User: The target is an integrating conjugative element protein from Methylophaga, with this sequence: MSRYLVFTLLLLCNIATQAGPKVVFDSGRTISSDKYLSELQSEPAPKQKPNIAKLATPNTPEMSVGRVTKRTVSLPYLPSPLFLVGADNISIQWLNKHRQALIKAGAVGLIVNSASASDLQAVIRAANGLQVSPASGSDLAKQFNLKHYPVLITRTQIAQ

The starting design is a 64-residue minibinder: VEETMKLLALQIRIHGTVLALLLEGNGQDESLSEEEKREDSREATESVMKQLTEVDKGIIEQAQ

Backbone model:
Amino acid sequence: MSRYLVFTLLLLCNIATQAGPKVVFDSGRTISSDKYLSELQSEPAPKQKPNIAKLATPNTPEMSVGRVTKRTVSLPYLPSPLFLVGADNISIQWLNKHRQALIKAGAVGLIVNSASASDLQAVIRAANGLQVSPASGSDLAKQFNLKHYPVLITRTQIAQ
Amino acid sequence: VEETMKLLALQIRIHGTVLALLLEGNGQDESLSEEEKREDSREATESVMKQLTEVDKGIIEQAQ
Repeated sequence: MSRYLVFTLLLLCNIATQAGPKVVFDSGRTISSDKYLSELQSEPAPKQKPNIAKLATPNTPEMSVGRVTKRTVSLPYLPSPLFLVGADNISIQWLNKHRQALIKAGAVGLIVNSASASDLQAVIRAANGLQVSPASGSDLAKQFNLKHYPVLITRTQIAQ
Repeated sequence: VEETMKLLALQIRIHGTVLALLLEGNGQDESLSEEEKREDSREATESVMKQLTEVDKGIIEQAQ
């Protein structure tokens, strides 16, 4: 079961790697994906429901809570709007305010900073109904000069 | 077990979106040569795959 999801991920990452230029090279799924899959295959029967709130707390030194000035971008290949939030109260209020619009837009999100497991748990609860993952936002912050969250990146805007 | 698969599929979609965004932003950087863009794209892919691997392992370990 989970082997198909991991295989699908590797295919999606190869497609995303090739999204701009038309260079498709051996899909990149060959050696690395077989090795990766074998490392994950020793699963016994599940004993409990997994919870992303129990994952490692994310850290993004480049970003902090603050205001984001709207600016125009051109990202026609972005498959979904992407939001970045922290575990602070402003991020939680922003999620509450925008939840239905984010769901309707099919947005996905990163929780990019949390000082504790408790704070991570709280913001994940506030993100109920939204598709989120704790992860470092450092690569995005550097690429797009992001300084603050909450922020929403769409095909045409970076805005709060 | 179905909950685990749903969480893994979700991580694939989220991290795939992150990678797509990084690659598109990198391709638009006019300060980079084509070779620099290729190297930055490789690094972004490795970084995203590393994070996704760590998240997936964390989810699977909870399901044991």

How does it sit on the target?

Reply: It has two helices. The first lays binder Ile14, Val18 and Leu21 against a largely hydrophobic surface that includes target Leu82, Val108, Leu110 and Leu140. The second reaches target Asp139 and the region around target Pro50. The structures and outcomes here all come from a computer model, and none is an experimental measurement.

User: What happens with the binder edits p.Val55Leu and p.Gln62Asn?

Reply: Binder Val55 grazes target Leu55, Ser133 and Pro134, while Gln62 rests against target Pro50 and Lys54 and hydrogen-bonds with Gln48 and Asn51. The mutant is predicted to bind much more weakly. The binder moves, its new leucine meets target Ile52, and the asparagine makes only faint contacts. It may be too short to replace glutamine, though either edit could be responsible.

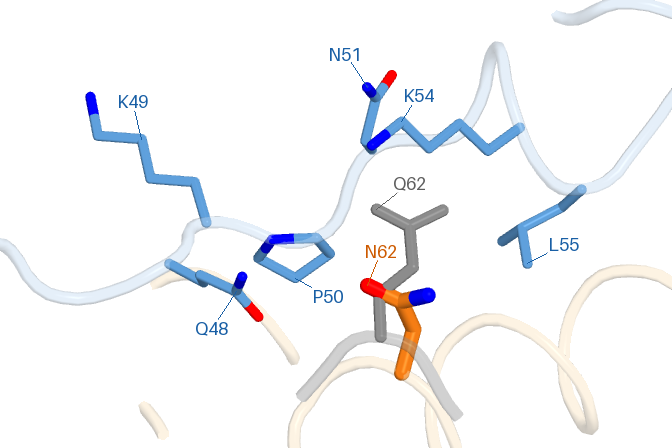
The p.Gln62Asn edit near target Pro50, Asn51 and Lys54, with the old side chain gray, the new one orange and target residues blue. In every panel, a dashed line is a polar contact in that particular model; only those that persist from model to model count as bonds in the text.

User: What about p.Leu22Val with p.Glu24Gln?

Reply: Binder Leu22 touches target Asp139, Leu140 and Gln143, and Glu24 hydrogen-bonds to the target backbone at Tyr77 and Leu78. This is a far poorer predicted binder. In an altered pose, valine misses Gln143 and glutamine loses the Leu78 bond. That loop may prefer a carboxylate, which can accept bonds from neighboring backbone NH groups, but the shorter valine could also contribute.

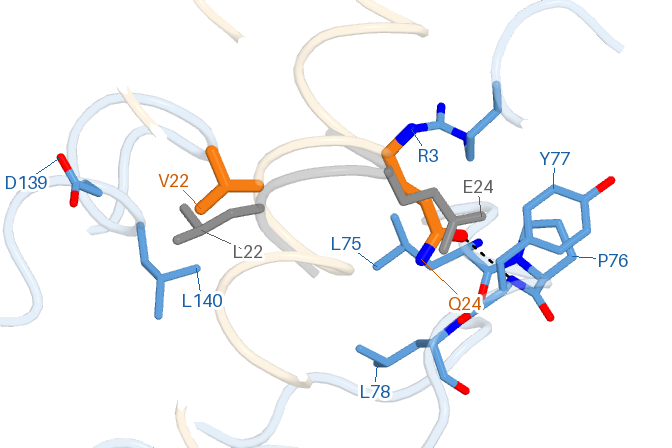
The p.Glu24Gln and p.Leu22Val edits with target Tyr77, Leu78, Asp139 and Leu140.

User: And p.Ile60Lys?

Reply: Binder Ile60 has no lasting contact with the target. By the model, the mutant is less likely to bind. Lysine finds no partner either, but the binder repositions and its Gln51 loses a bond to the backbone of target Ser136. Contacts at the edited position don't explain this.

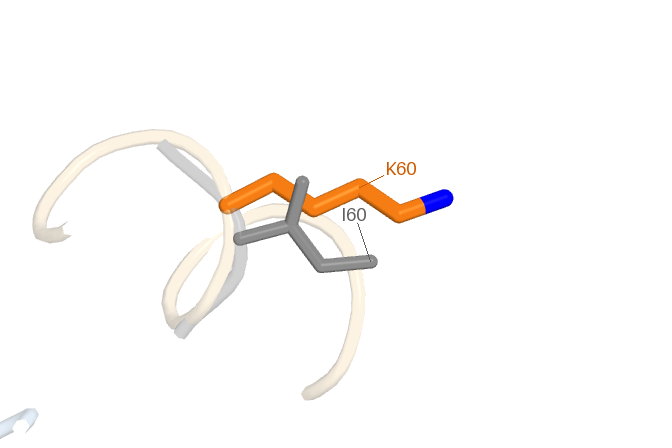
The p.Ile60Lys edit, with the old binder overlaid on the new pose and no target residue close enough to draw.

User: How do p.Thr4Met and p.Gly25Tyr fare?

Reply: Binder Thr4 brushes target Pro50, and the Gly25 backbone hydrogen-bonds to target Gln143. Predicted binding is much weaker. The model cannot place this mutant reliably, so its contacts are unknown. A tyrosine ring may not fit where glycine lets the helix approach closely, but the edits aren't tested separately.

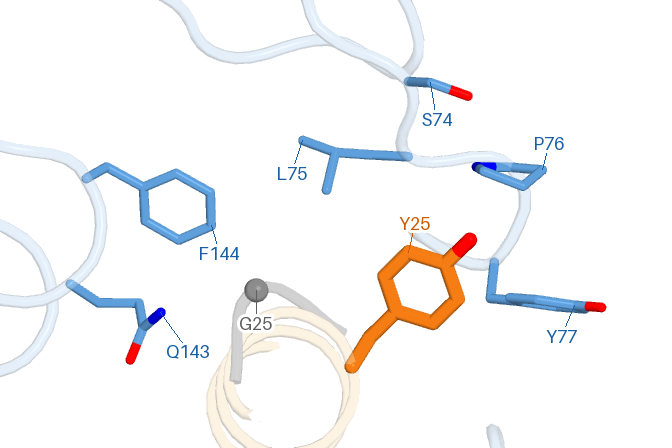
The p.Gly25Tyr edit, overlaid on the earlier pose, with target Leu75, Tyr77, Gln143 and Phe144.

User: What do p.Leu19Pro and p.Asn26Glu do?

Reply: Binder Leu19 lies against target Ala16, and Asn26 just reaches target Gln143. The pair makes a far poorer predicted binder, with no dependable placement. Proline lacks the backbone NH that a helix needs, so distortion of the first helix is a plausible cause, although the glutamate cannot be excluded.

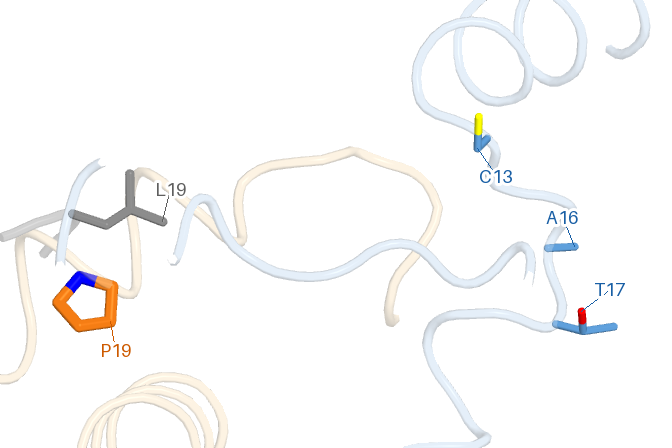
The p.Leu19Pro edit with target Cys13, Ala16 and Thr17.

User: What about p.Thr17Val plus p.Val18Ala?

Reply: Binder Thr17 contacts target Pro79, Ser80 and Val108, and Val18 sits among target Leu82, Leu110 and Leu140. Predicted binding is about the same, so the starting sequence remains the working design. As the binder resettles, alanine only skims those leucines, while the new valine reaches Leu82 and binder Thr4 settles against target Pro50. Gains may offset losses.

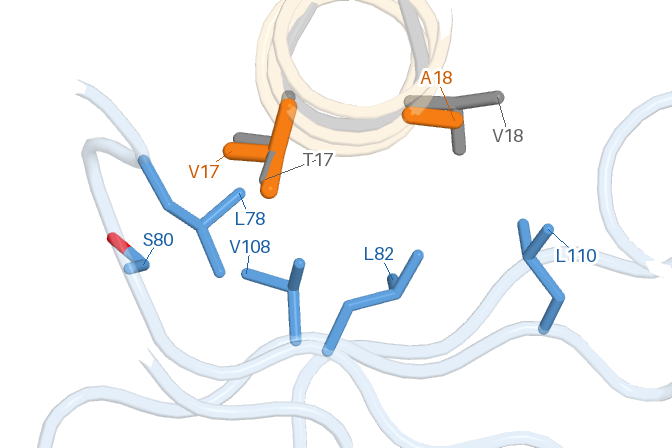
The p.Thr17Val and p.Val18Ala edits near target Ser80, Leu82, Val108 and Leu110, with the old binder overlaid on the new pose.

User: And p.Leu10His with p.Ile59Ser?

Reply: Binder Leu10 leans on target Gln131, and Ile59 on target Pro50 and Leu55. This mutant is far less likely to bind, by the model, and no trustworthy pose emerges. Small, polar serine may give up useful hydrophobic contact, but its effect can't be separated from the histidine's.

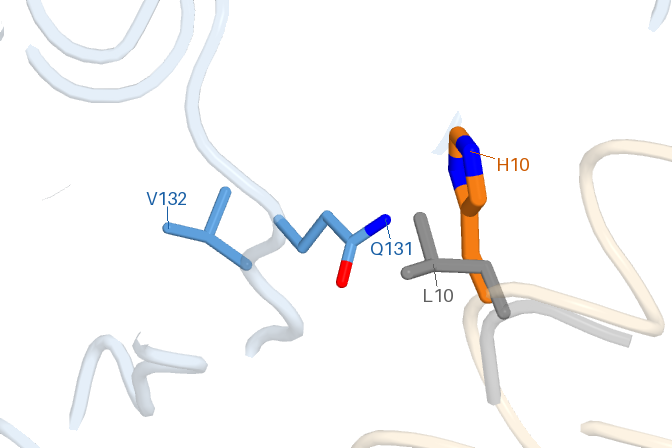
The p.Leu10His edit, overlaid on the earlier pose, with target Gln131 and Val132.

User: What about p.Leu10Gln?

Reply: This replaces the same leucine beside target Gln131. The mutant is predicted to bind more tightly and becomes the working design. Glutamine keeps that contact, binder Gln11 gains a bond to the target Val132 backbone and packing against Ser133, and binder Val55 closes onto target Leu55. A flexible polar side chain may suit this strand better and let its neighbors settle.

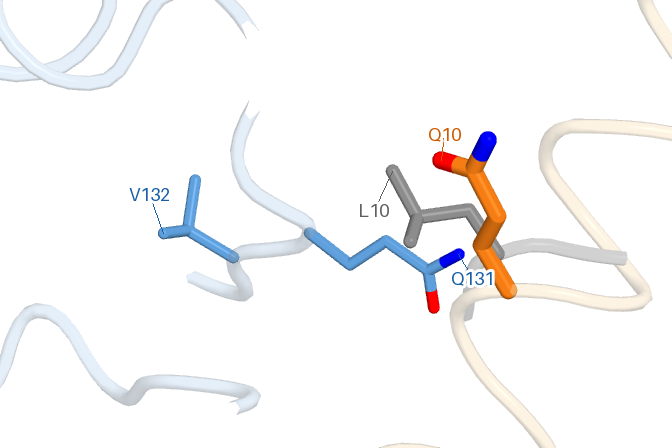
The p.Leu10Gln edit beside target Gln131 and Val132.

User: From there, what do p.His15Tyr and p.Gln62Trp do?

Reply: Binder His15 hydrogen-bonds to target Ser133, while Gln62 touches target Pro50 and Lys54 and bonds to the Asn51 backbone. The result is a much poorer predicted binder. Tyrosine keeps the Ser133 bond and adds target Pro134 and Ala135, but tryptophan retains only Pro50. The binder moves, and its Gln11 and Ser47 each lose a hydrogen bond. The added bulk may push it out of position.

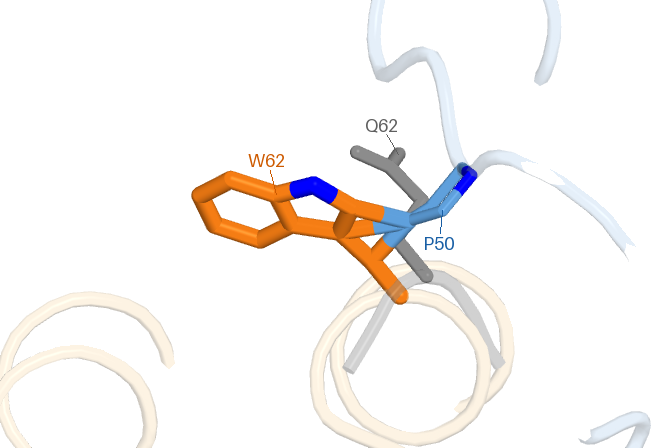
The p.Gln62Trp edit by target Pro50, with the old binder overlaid on the new pose.

User: How does p.Leu7Asp fare?

Reply: Binder Leu7 nestles against target Pro50 and Ile52. The mutant is predicted to bind far more weakly. Aspartate holds neither contact, and in the changed pose binder Gln62 loses its bond to target Asn51. A short, charged side chain probably cannot cover this nonpolar patch.

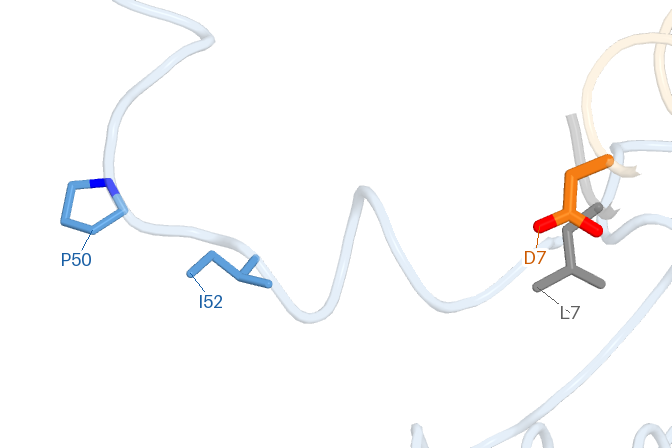
The p.Leu7Asp edit with target Pro50 and Ile52.

User: And p.Arg13Tyr with p.His15Met?

Reply: Binder Arg13 hydrogen-bonds to target Ser80, Gln131 and the Gly106 backbone, and His15 to target Ser133. By the model, binding becomes less likely. The binder adjusts, with tyrosine bonding only to Ser80 while touching target Val108, and methionine trading the Ser133 bond for contact with target Ala135. Losing arginine's long, branching network of bonds is a plausible cause, though it isn't isolated.

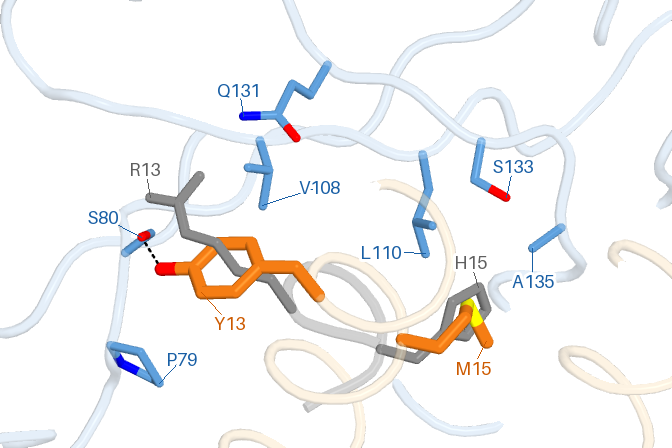
The p.Arg13Tyr and p.His15Met edits with target Ser80, Val108, Gln131, Ser133 and Ala135.

User: What does p.Gln62Glu do?

Reply: Binder Gln62 lies along target Pro50 and Lys54, bonded to the Asn51 backbone. This single edit gives a far poorer predicted binder. Glutamate makes no stable contact, and the displaced binder loses packing at its Gln11 and Val55. The two side chains are nearly the same shape, so the likely problem is the added charge or the loss of the amide's hydrogen-bond donor.

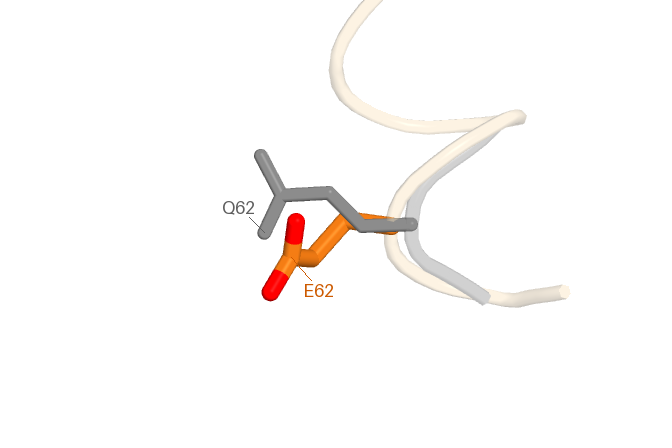
The p.Gln62Glu edit, with the old binder overlaid on the new pose and no target residue within drawing range.

User: What about p.Asp40Arg and p.Asp56Met?

Reply: Neither binder aspartate, both in the second helix, touches the target consistently. The mutant is a better predicted binder, and both edits join the working design. Arginine only grazes target Gln143 and methionine has no regular partner, so contacts explain little. Removing negative charge or stabilizing the helix might help, and neither edit can take sole credit.

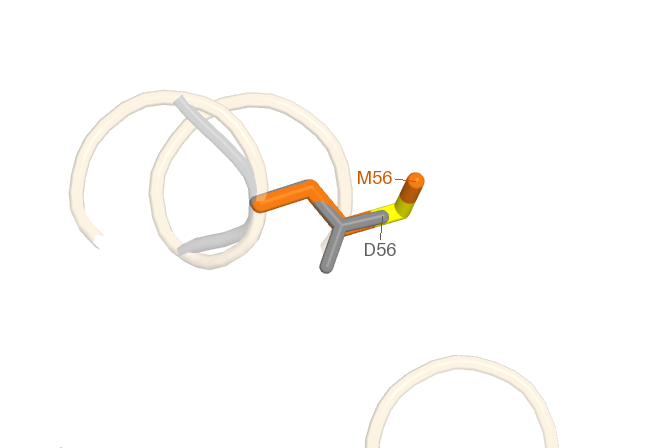
The p.Asp56Met edit, with no target residue near enough to show.

User: And p.Val1Ser with p.Asn26Ile?

Reply: In the working design, binder Val1 has no persistent target contact and Asn26 lightly touches target Gln143. The model makes this mutant more likely to bind, so both edits are carried forward. Serine stays free, isoleucine rests against Gln143, and binder Asp29 gains a hydrogen bond to that same residue. A closer fit around Gln143 may explain the gain, though serine could contribute.

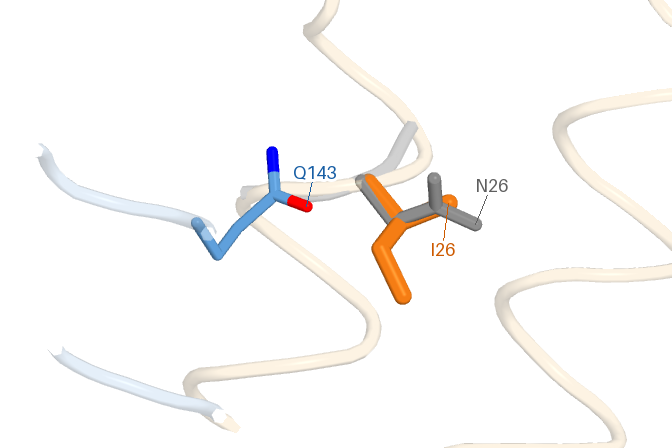
The p.Asn26Ile edit by target Gln143, with the old binder overlaid on the new pose.

User: How do p.Ile14Phe and p.Gln62Asp fare?

Reply: Binder Ile14 sits on target Val108, Gln131, Val132 and Ser133, and Gln62 still meets target Pro50, Asn51 and Lys54. The mutant is predicted to bind much more weakly. Phenylalanine keeps the same partners, aspartate loses Pro50, and binder Gln10 and Gln11 lose contacts as the pose changes. The ring may crowd the strand, and an acid at position 62 was already unfavorable as glutamate.

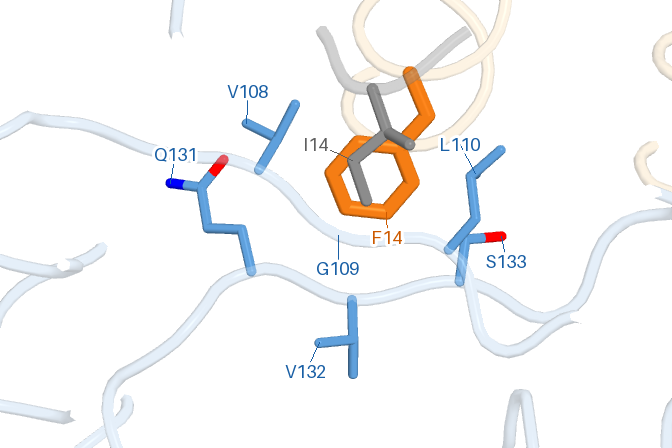
The p.Ile14Phe edit with target Val108, Gln131, Val132 and Ser133.

User: What about p.Thr17Val alone?

Reply: Binder Thr17 now touches target Ser80 and Val108. Predicted binding is essentially unchanged, and the edit isn't kept. Valine holds both contacts and adds target Pro79, while binder Arg13 slips off Val108. The similar shapes seem interchangeable, suggesting the hydroxyl matters little.

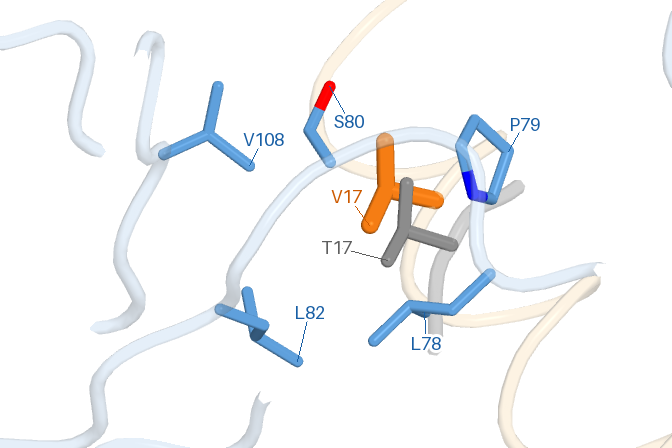
The p.Thr17Val edit with target Pro79, Ser80 and Val108.

User: And p.Ile14Lys?

Reply: Binder Ile14 covers target Val108 and the strand from Gln131 to Ser133. This mutant is much less likely to bind, by the model. Lysine loses Gln131, the binder moves, and its Gln11 and Arg13 shed contacts. Burying a charge is probably costly, and the phenylalanine mutant is also consistent with a preference for compact hydrophobic side chains.

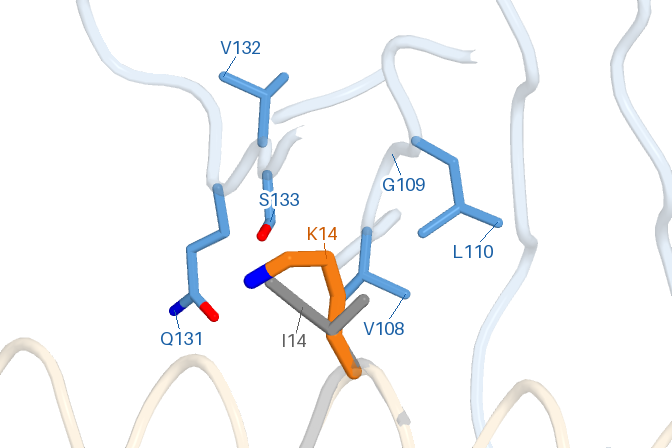
The p.Ile14Lys edit near target Val108, Gln131, Val132 and Ser133, with the old binder overlaid on the new pose.

User: What do p.His15Leu and p.Arg40Tyr do?

Reply: Binder His15 hydrogen-bonds to target Ser133, and Arg40 now bonds to target Gln143. The mutant is a comparable predicted binder, so the working design stands. Leucine only brushes target Leu110, Ser133 and Ala135, and tyrosine has no settled contact. Neither bond appears essential, perhaps because other binder residues also hold Ser133 and Gln143.

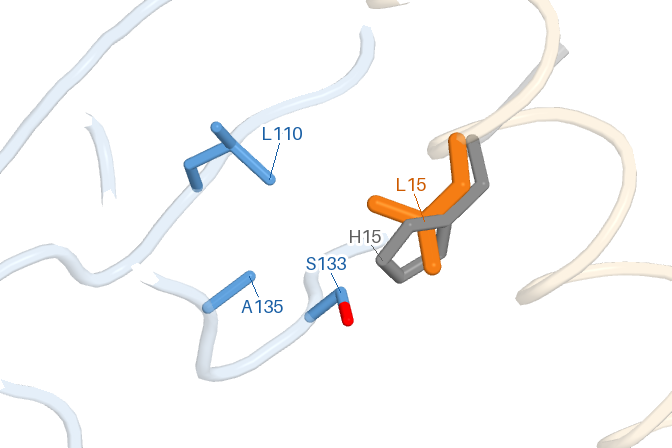
The p.His15Leu edit with target Leu110, Ser133 and Ala135.

User: What about p.Ile12Thr with p.Thr17Val?

Reply: Binder Ile12 makes no sustained target contact, and Thr17 meets target Ser80 and Val108. By the model, the mutant is about as likely to bind, and neither edit is kept. The new threonine has no target partner, valine retains only Val108, and binder Arg13 again loses its Val108 contact. Both positions seem to tolerate these similarly branched replacements.

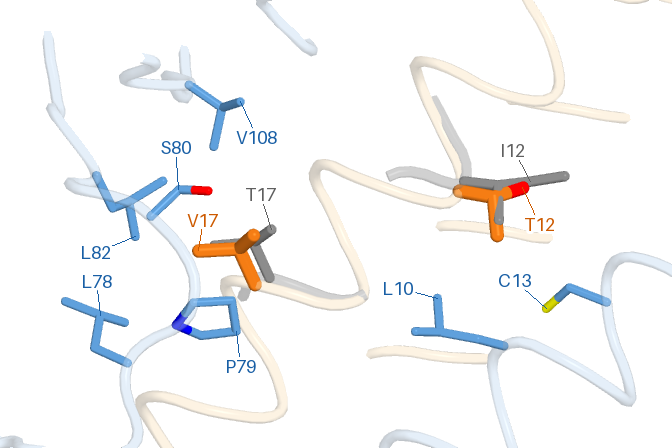
The p.Thr17Val and p.Ile12Thr edits with target residues including Pro79, Ser80, Leu82 and Val108.

User: Which design is best overall?

Reply: The working design carrying p.Val1Ser, p.Leu10Gln, p.Asn26Ile, p.Asp40Arg and p.Asp56Met is predicted to bind far more tightly than the start. Its sequence is: SEETMKLLAQQIRIHGTVLALLLEGIGQDESLSEEEKRERSREATESVMKQLTEVMKGIIEQAQ

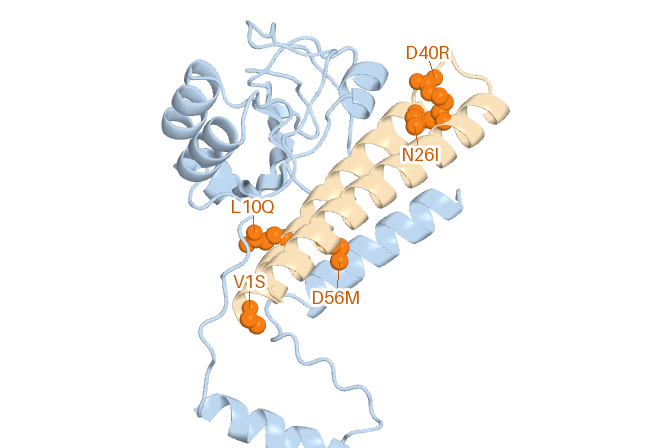
The whole final complex, with the target pale blue, the binder pale orange and side chains that differ from the start as orange spheres.

User: What does this target want from a binder?

Reply: The predictions favor a hydrophobic stripe along the first helix, with binder Leu7 against target Pro50 and Ile52, and a compact Ile14 over target Val108 and Val132. Binder Val18 and Leu21 continue the stripe toward target Leu140, although Leu21 is untested and alanine at 18 is tolerated alongside valine at 17.

Around that stripe, they favor particular polar groups: glutamine at binder position 10 beside target Gln131, and neutral glutamine at 62 for the target Asn51 backbone. Paired edits suggest, less firmly, keeping binder Arg13 and Glu24 for their hydrogen bonds, Leu22 for its reach and Gly25 for its small size. They also point to isoleucine at 26 against target Gln143, and to replacing the binder aspartates at 40 and 56. Binder positions 12, 15 and 17 allow some variation.

The predictions disfavor aspartate at binder position 7, lysine at 14 or 60, and glutamate at 62, and probably also proline within the first helix or a large ring at 25.